Engineer: The target is a DUF6593 domain-containing protein from Russulaceae: MVKTGIPFMLNDRTGSLSGSEFVDLYDRIYLRVCCTHRDSNGASEYGMYNMLARHHEIPVATFQYGAGGALGNITFISSEGSMRTQAMAAFLVEVGGPRHRKFTASDGREYSWSWRTSTQEDLEWSCVNANGHTVAWYAVSSGHMFGVEEPYPHLAIDFLATLMIMRHIAARNT

The starting nanobody, numbered sequentially, is: EVQLVESGGGLVQAGGSLRLSCVASGIDIENNDLAWYRQPPGNERDWVATIDVFNTFYADSVKGRFTVSRDNAKNTLYLQMNSLEPEDTATYYCWDENNGIWGQGTLVTVSS

Predicted starting complex, target first:
């Protein structure tokens, strides 16, 4: 039974930036993020896939990083197959500090990610809307969990994609 | 406390095969990005192959000849090298990207 109105709470099976599966606790969604290309200069490409979709071989988003993990492009692929490509640096704009960035999601509204550490074992990311309300989060205290709050599950791909880029940025900048 | 130890290097004639091993200790490699690099005499380290949770990747110079794999139960990374050429002569290193740790290397010499 699919529970309507329950927030998406996805278990991040590896906790690793190199690849993972994000599985909803109620089996409503199953996203895979994995590396699809690497070269000798250290450039890489990642794909995000909806593993429950009929054509799960077609990504819902791709991430391109340059040599040394330099920021490249993010591409979102709609269910109709249309593609929207943006430079990551233009999409996720730094605000006030290296771990606070804003972006415009597919609904045309602005959101921001911020990193907060409550303990050495509990690294958390919080995504807020323009009114300061939390809409998505990433927590490590009880395993690696990605959450999307109740009114926003249709933006789960946007929030997970932006989270993965934020985590990549943080890992490279120490 | 974390160590990677390569073995299996040696002298081999061109056209031959060799299997390298990299045993990890102090970490569990199951979900890690692991790679082989090689350093030819007098040159920089060059990327050879990577294995991650889902996929493997190869430098163009070794595609079709080398195969990277791992055995999670033995906490060991492998590199199977076939159709060896003198240009494959190098010290081979394993690398754990997640921890930023290099092994000490194992020398492979391919004679003509």
């Amino acid at each position: 039974m699919v529970k309507t109105g329950i927030p998406f709470m996805l278990n991040d099976r590896t906790g690793s930036l190199s690849g993972s599966e994000f599985v909803d606790l109620y089996d409503r969604i199953y996203l895979r993020v994995c590396c699809t290309h690497r070269d000798s200069n250290g450039a890489s490409e990642y794909g995000m896939y909806n593993m429950l979709a009929r054509h799960h071989e077609i990504p819902v988003a791709t991430f391109q990083y340059g040599a040394g993990g330099a920021l490249g492009n993010i591409t979102f692929i709609s269910s109709e197959g249309s593609m929207r490509t943006q430079a990551m640096a233009a999409f996720l704009v730094e605000v006030g500090g290296p771990r606070h960035r804003k972006f415009t999601a597919s609904d045309g509204r602005e959101y921001s990610w911020s990193w907060r550490t409550s303990t050495q074992e509990d690294l958390e990311w919080s995504c807020v809307n323009a009114n300061g309300h939390t809409v998505a989060w990433y927590a490590v205290s009880s395993g690696h969990m990605f959450g999307v709050e109740e009114p926003y599950p249709h933006l789960a791909i946007d929030f997970l994609a932006t989270l993965m880029i934020m985590r990549h940025i943080a890992a490279r900048n120490t | 406390e974390v160590q990677l130890v390569e073995s299996g290097g040696g002298l081999v004639q061109a056209g031959g095969s060799l299997r390298l091993s990299c045993v990890a200790s102090g970490i569990d490699i199951e979900n890690n990005d692991l790679a082989w690099y090689r350093q030819p005499p007098g040159n920089e380290r060059d990327w050879v192959a990577t294995i991650d949770v889902f996929n493997t990747f190869y430098a163009d110079s070794v595609k079709g000849r080398f195969t990277v794999s791992r055995d999670n139960a033995k906490n060991t990374l492998y590199l199977q090298m076939n159709s060896l050429e003198p240009e494959d002569t190098a010290t081979y290193y394993c690398w754990d990207e997640n921890n930023g740790i290099w092994g000490q290397g194992t020398l492979v010499t391919v004679s003509s």

Analyst: The structures and binding effects, however plausible, are computed rather than measured.

Engineer: Does D52N confer improved recognition of the target?

Analyst: No, predicted recognition worsens sharply. Asp52 in the binder's CDR2 forms a salt bridge with target Arg38. Asparagine is similar in size but neutral, and the mutant has no reliable pose, suggesting that the charge matters.

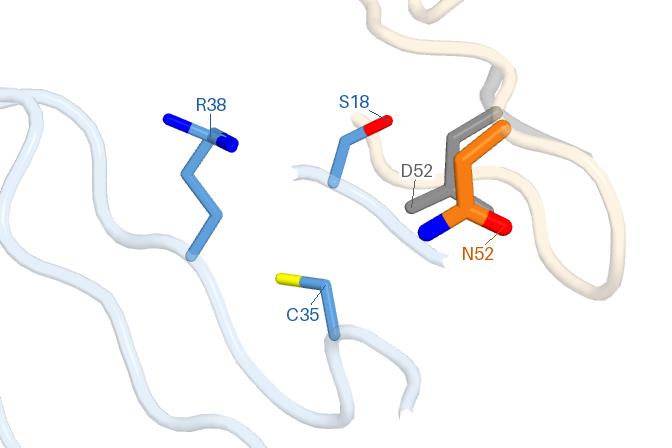
D52N near target Ser18, Cys35 and Arg38, with the old side chain gray, the new one orange and target residues blue. Each close-up shows one of several predicted models, with close polar atoms joined by dashes; some don't hold up in repeat predictions, and the text doesn't count them.

Engineer: Would F54Y+F57M make the binder better?

Analyst: Probably not; it looks far worse. In CDR2, Phe54 lies against target Gly19, Ser20, Glu21, Arg32 and Cys34, while Phe57 covers the target strand from Cys35 to Arg38. With one ring hydroxylated and the other replaced by a flexible chain, no convincing complex emerges. Either substitution could be responsible.

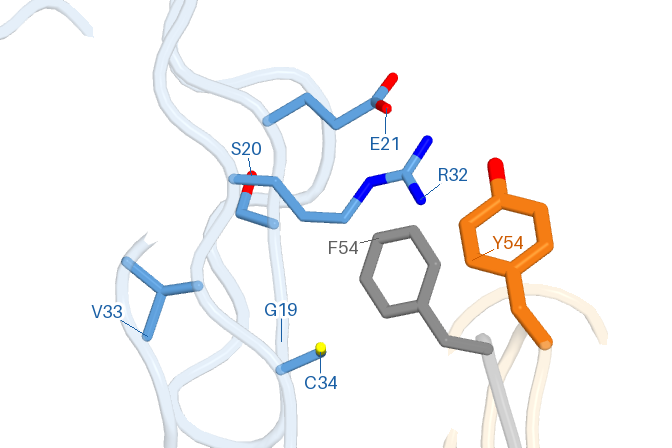
F54Y, overlaid on the template's pose, near target Gly19 to Glu21 and Arg32 to Cys34.

Engineer: Is N31Y+D33G an upgrade over the template for binding?

Analyst: Yes, it's a predicted upgrade and becomes the template. In CDR1, Tyr31 touches target Thr14 as asparagine did. Gly33 gives up aspartate's salt bridge to target Arg38 but hydrogen-bonds to target Ser18 through its backbone. Less bulk may let the loop settle, though neither substitution is isolated.

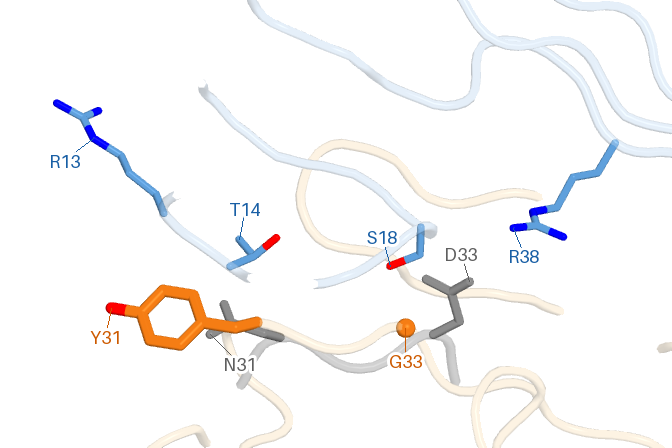
N31Y+D33G near target Thr14, Ser18 and Arg38.

Engineer: Does Y31F+E97K improve recognition?

Analyst: No, predicted recognition falls steeply, with no dependable pose. The binder loses a hydroxyl near target Thr14, and Glu97 in CDR3, which pairs with target Arg38, turns positive. Repulsion is a plausible cause, but the substitutions come together.

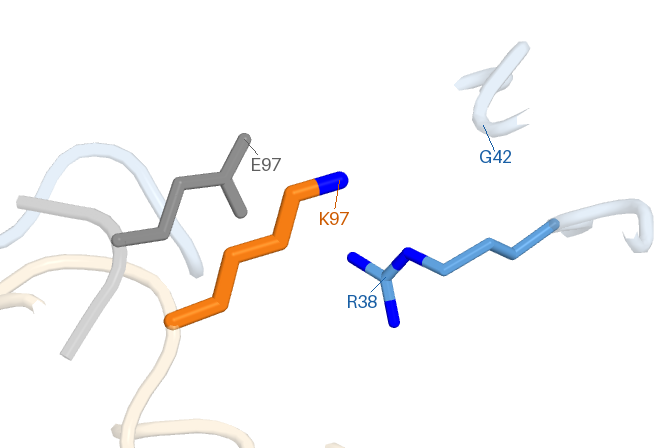
E97K near target Arg38 and Gly42.

Engineer: Would F57I make the binder better?

Analyst: Probably not; it looks much worse, and its placement is uncertain. Isoleucine is hydrophobic too, but its branched chain presumably cannot replace the flat ring lying along target Cys35 to Arg38.

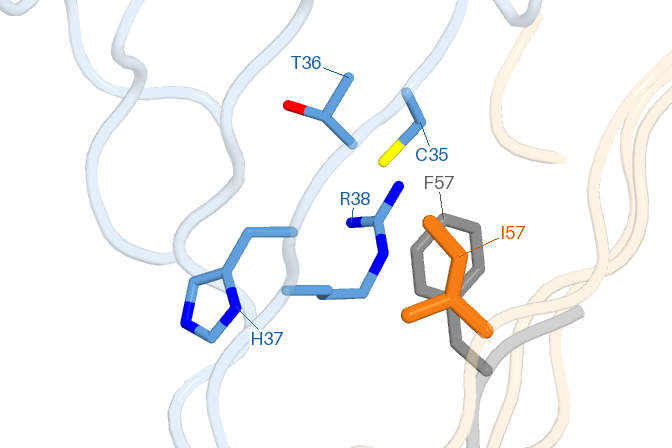
F57I beside target Cys35, Thr36, His37 and Arg38.

Engineer: Is Y31N+N98Q an upgrade?

Analyst: Yes, it's a predicted upgrade, and both substitutions enter the template. The restored Asn31 still touches target Thr14. In CDR3, Gln98 keeps asparagine's hydrogen bond to target Ser16, packs against that residue and bonds to the backbone of target Leu17. The extra methylene may supply useful reach, although the reversion could also contribute.

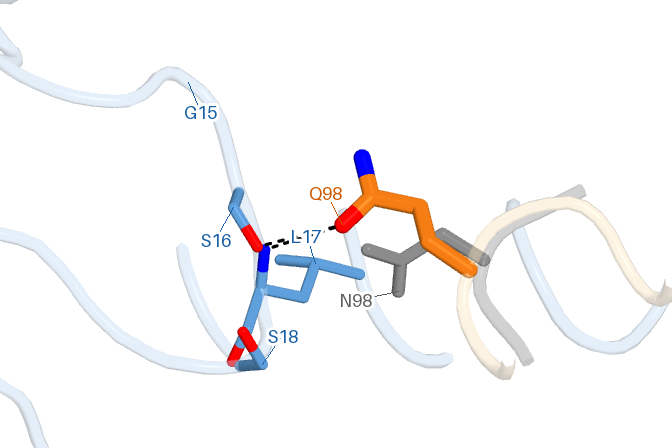
N98Q beside target Gly15, Ser16, Leu17 and Ser18.

Engineer: Does G33P+E97K confer improved recognition?

Analyst: No, predicted recognition is far poorer, with no credible pose. Proline restricts the backbone that bonds to target Ser18 and lacks an amide hydrogen, while lysine again replaces an acidic partner of target Arg38. Either could hurt.

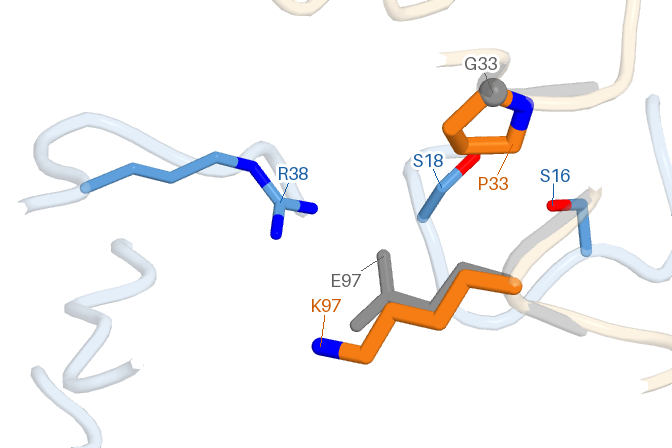
G33P+E97K, overlaid on the template's pose, near target Ser16, Ser18 and Arg38.

Engineer: Would G33I+V53D make the binder better?

Analyst: Probably not; it looks far worse and finds no trustworthy placement. Isoleucine may crowd target Ser18. Val53 in CDR2 rests against target Thr14 and Gly19, where aspartate could be costly to shield from water. Their effects can't be separated.

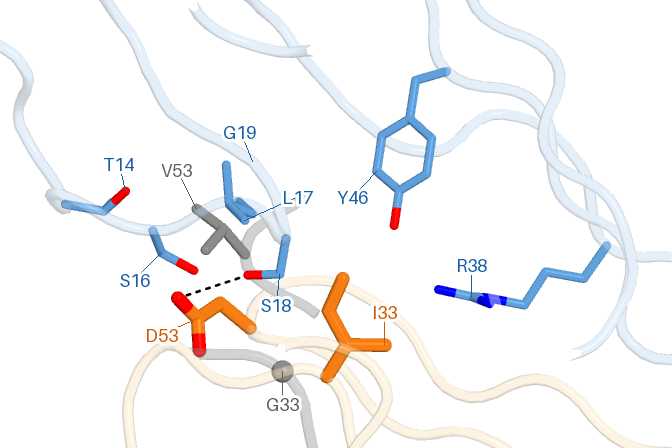
G33I+V53D near target Thr14, Ser18, Gly19 and Arg38.

Engineer: Is N31D+G33D an upgrade?

Analyst: No, it's a large predicted downgrade. Asp31 loses steady contact with target Thr14, and Asp33 bonds to target Ser18 without regaining the Arg38 salt bridge. The binder's Val53 also leaves target Gly19, and Gln98 loses its bond to target Leu17. The two acids seem to unsettle neighbouring loops.

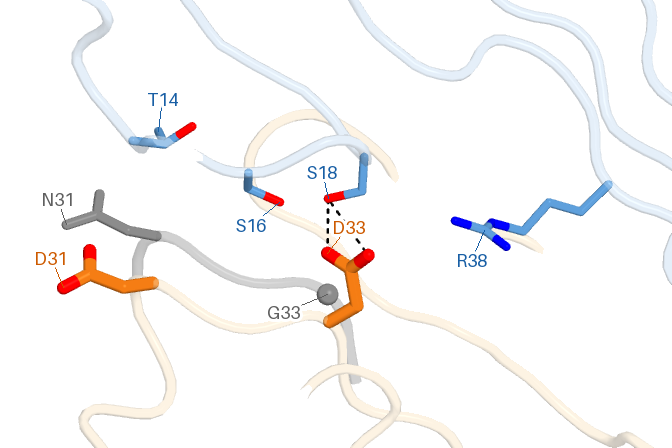
N31D+G33D near target Thr14, Ser16, Ser18 and Arg38.

Engineer: Does F57Y improve recognition?

Analyst: No, predicted recognition worsens greatly. Tyr57 hydrogen-bonds to the backbone of target Cys35 and still touches Cys35 and Arg38, but no longer Thr36 or His37. The binder's Asn55 loses its own bond to Cys35, so the hydroxyl apparently trades one bond for another while sacrificing packing.

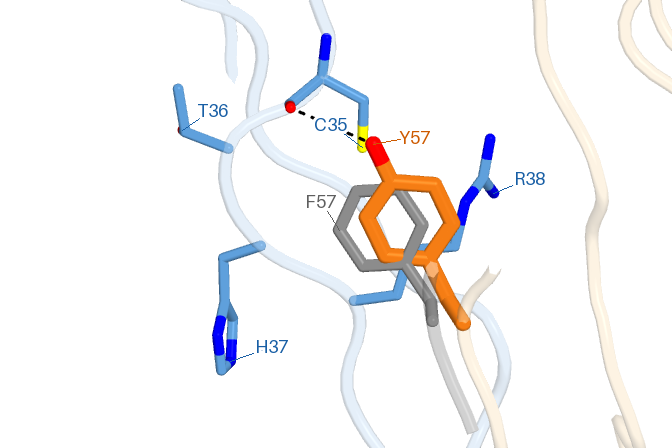
F57Y beside target Cys35, Thr36, His37 and Arg38.

Engineer: Would F54Y alone make the binder better?

Analyst: Probably not; it looks much worse. Tyrosine keeps the contacts with target Gly19, Ser20, Arg32 and Cys34, but loses Glu21 and gains no hydrogen bond. An unpartnered hydroxyl may fit badly, though the contacts hardly explain so large a drop.

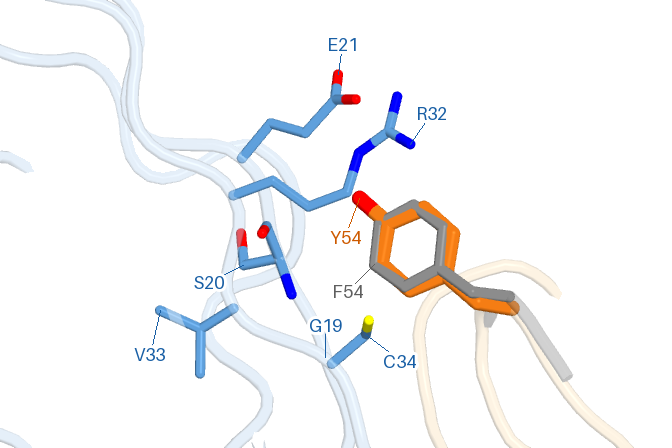
F54Y near target Gly19, Ser20, Glu21, Arg32 and Cys34.

Engineer: Is N31Y+G33E an upgrade?

Analyst: No, it's a major predicted downgrade. Tyr31 keeps target Thr14 and adds a backbone bond to target Ser16. Glu33 swaps glycine's bond to target Ser18 for packing and a salt bridge with Arg38. The binder's Asp52 regains its bridge to that arginine, but Glu97 loses its own, and Gln98 releases target Leu17. Since Tyr31 appeared in an improved mutant, glutamate is the likelier cause.

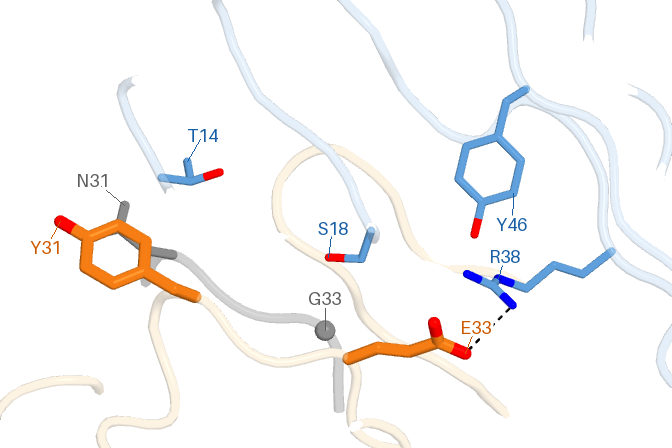
N31Y+G33E near target Thr14, Ser18 and Arg38.

Engineer: Does T50N confer improved recognition?

Analyst: Yes, predicted recognition improves, and this becomes the template. Asn50 in CDR2 packs against target Arg38 as threonine did. The gains lie elsewhere in the binder: Asp52 recovers its salt bridge to Arg38, Val53's backbone bonds to target Ser18, and Gln98 packs against target Leu17. Removing threonine's branch may let these neighbours seat better.

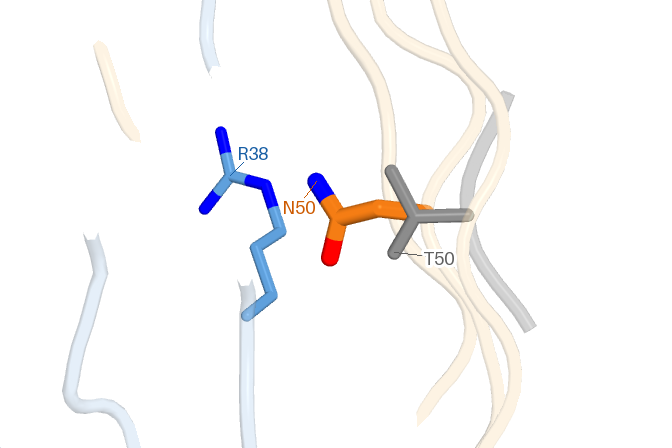
T50N beside target Arg38.

Engineer: Would N32T make the binder better?

Analyst: Probably not; it looks essentially unchanged, so the template keeps Asn32. Both small polar side chains at this CDR1 position only graze target Ser16 and Ser18, which may leave little to gain or lose.

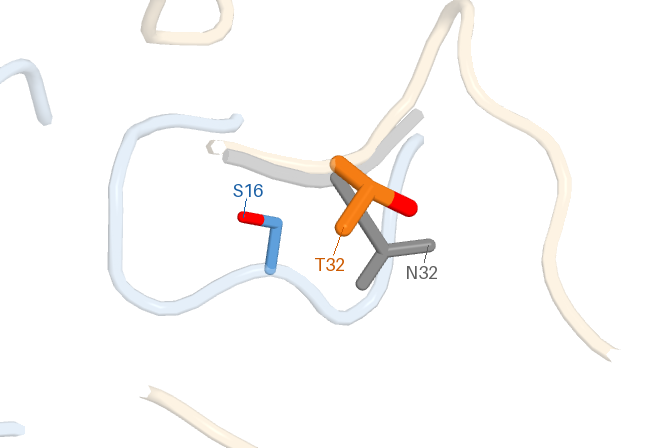
N32T near target Ser16.

Engineer: Is E97V an upgrade?

Analyst: No, it's a predicted downgrade. In this template Glu97 only brushes target Arg38. Val97 touches target Thr36, but with the binder in a different pose. The acid may help orient the binder despite its slight contact.

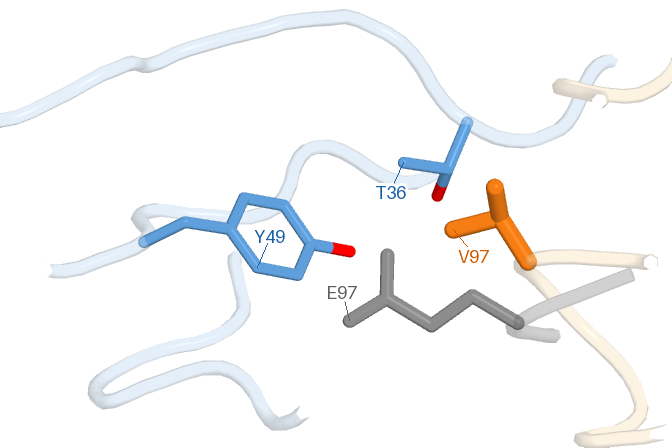
E97V near target Thr36 and Tyr49, with the old binder overlaid on the new pose.

Engineer: Which design comes out best?

Analyst: The one carrying D33G+T50N+N98Q. It has a confidently modelled interface and is predicted to bind far better than the starting nanobody.

Its sequence is: EVQLVESGGGLVQAGGSLRLSCVASGIDIENNGLAWYRQPPGNERDWVANIDVFNTFYADSVKGRFTVSRDNAKNTLYLQMNSLEPEDTATYYCWDEQNGIWGQGTLVTVSS

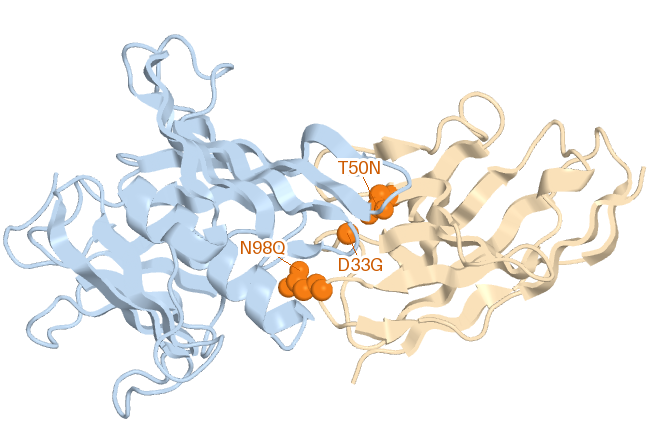
The final complex, with the target pale blue, the binder pale orange and side chains that differ from the start as orange spheres.

Engineer: What does this target want from a binder?

Analyst: The predictions favor surrounding target Arg38 with an acid at binder position 52, asparagine at 50 and framework Trp47, which also touches target Asp39 and Ser40. They favor phenylalanine at 54 and 57 against the target's strands, with Asn55 bonding to the backbone of target Cys35.

Along target Thr14 to Gly19, the preferred designs have glycine at 33, a small hydrophobic valine at 53 and glutamine's long amide at 98. Those preferences rest on paired substitutions, so they are less certain. Position 31 accommodates asparagine or tyrosine, and 32 asparagine or threonine.

The predictions argue against neutralizing Asp52, replacing Glu97 with valine or lysine, adding a hydroxyl to either phenylalanine, removing the ring at 57, or probably enlarging Gly33. A new hydrogen bond or salt bridge is not expected to help if it displaces the contacts around it.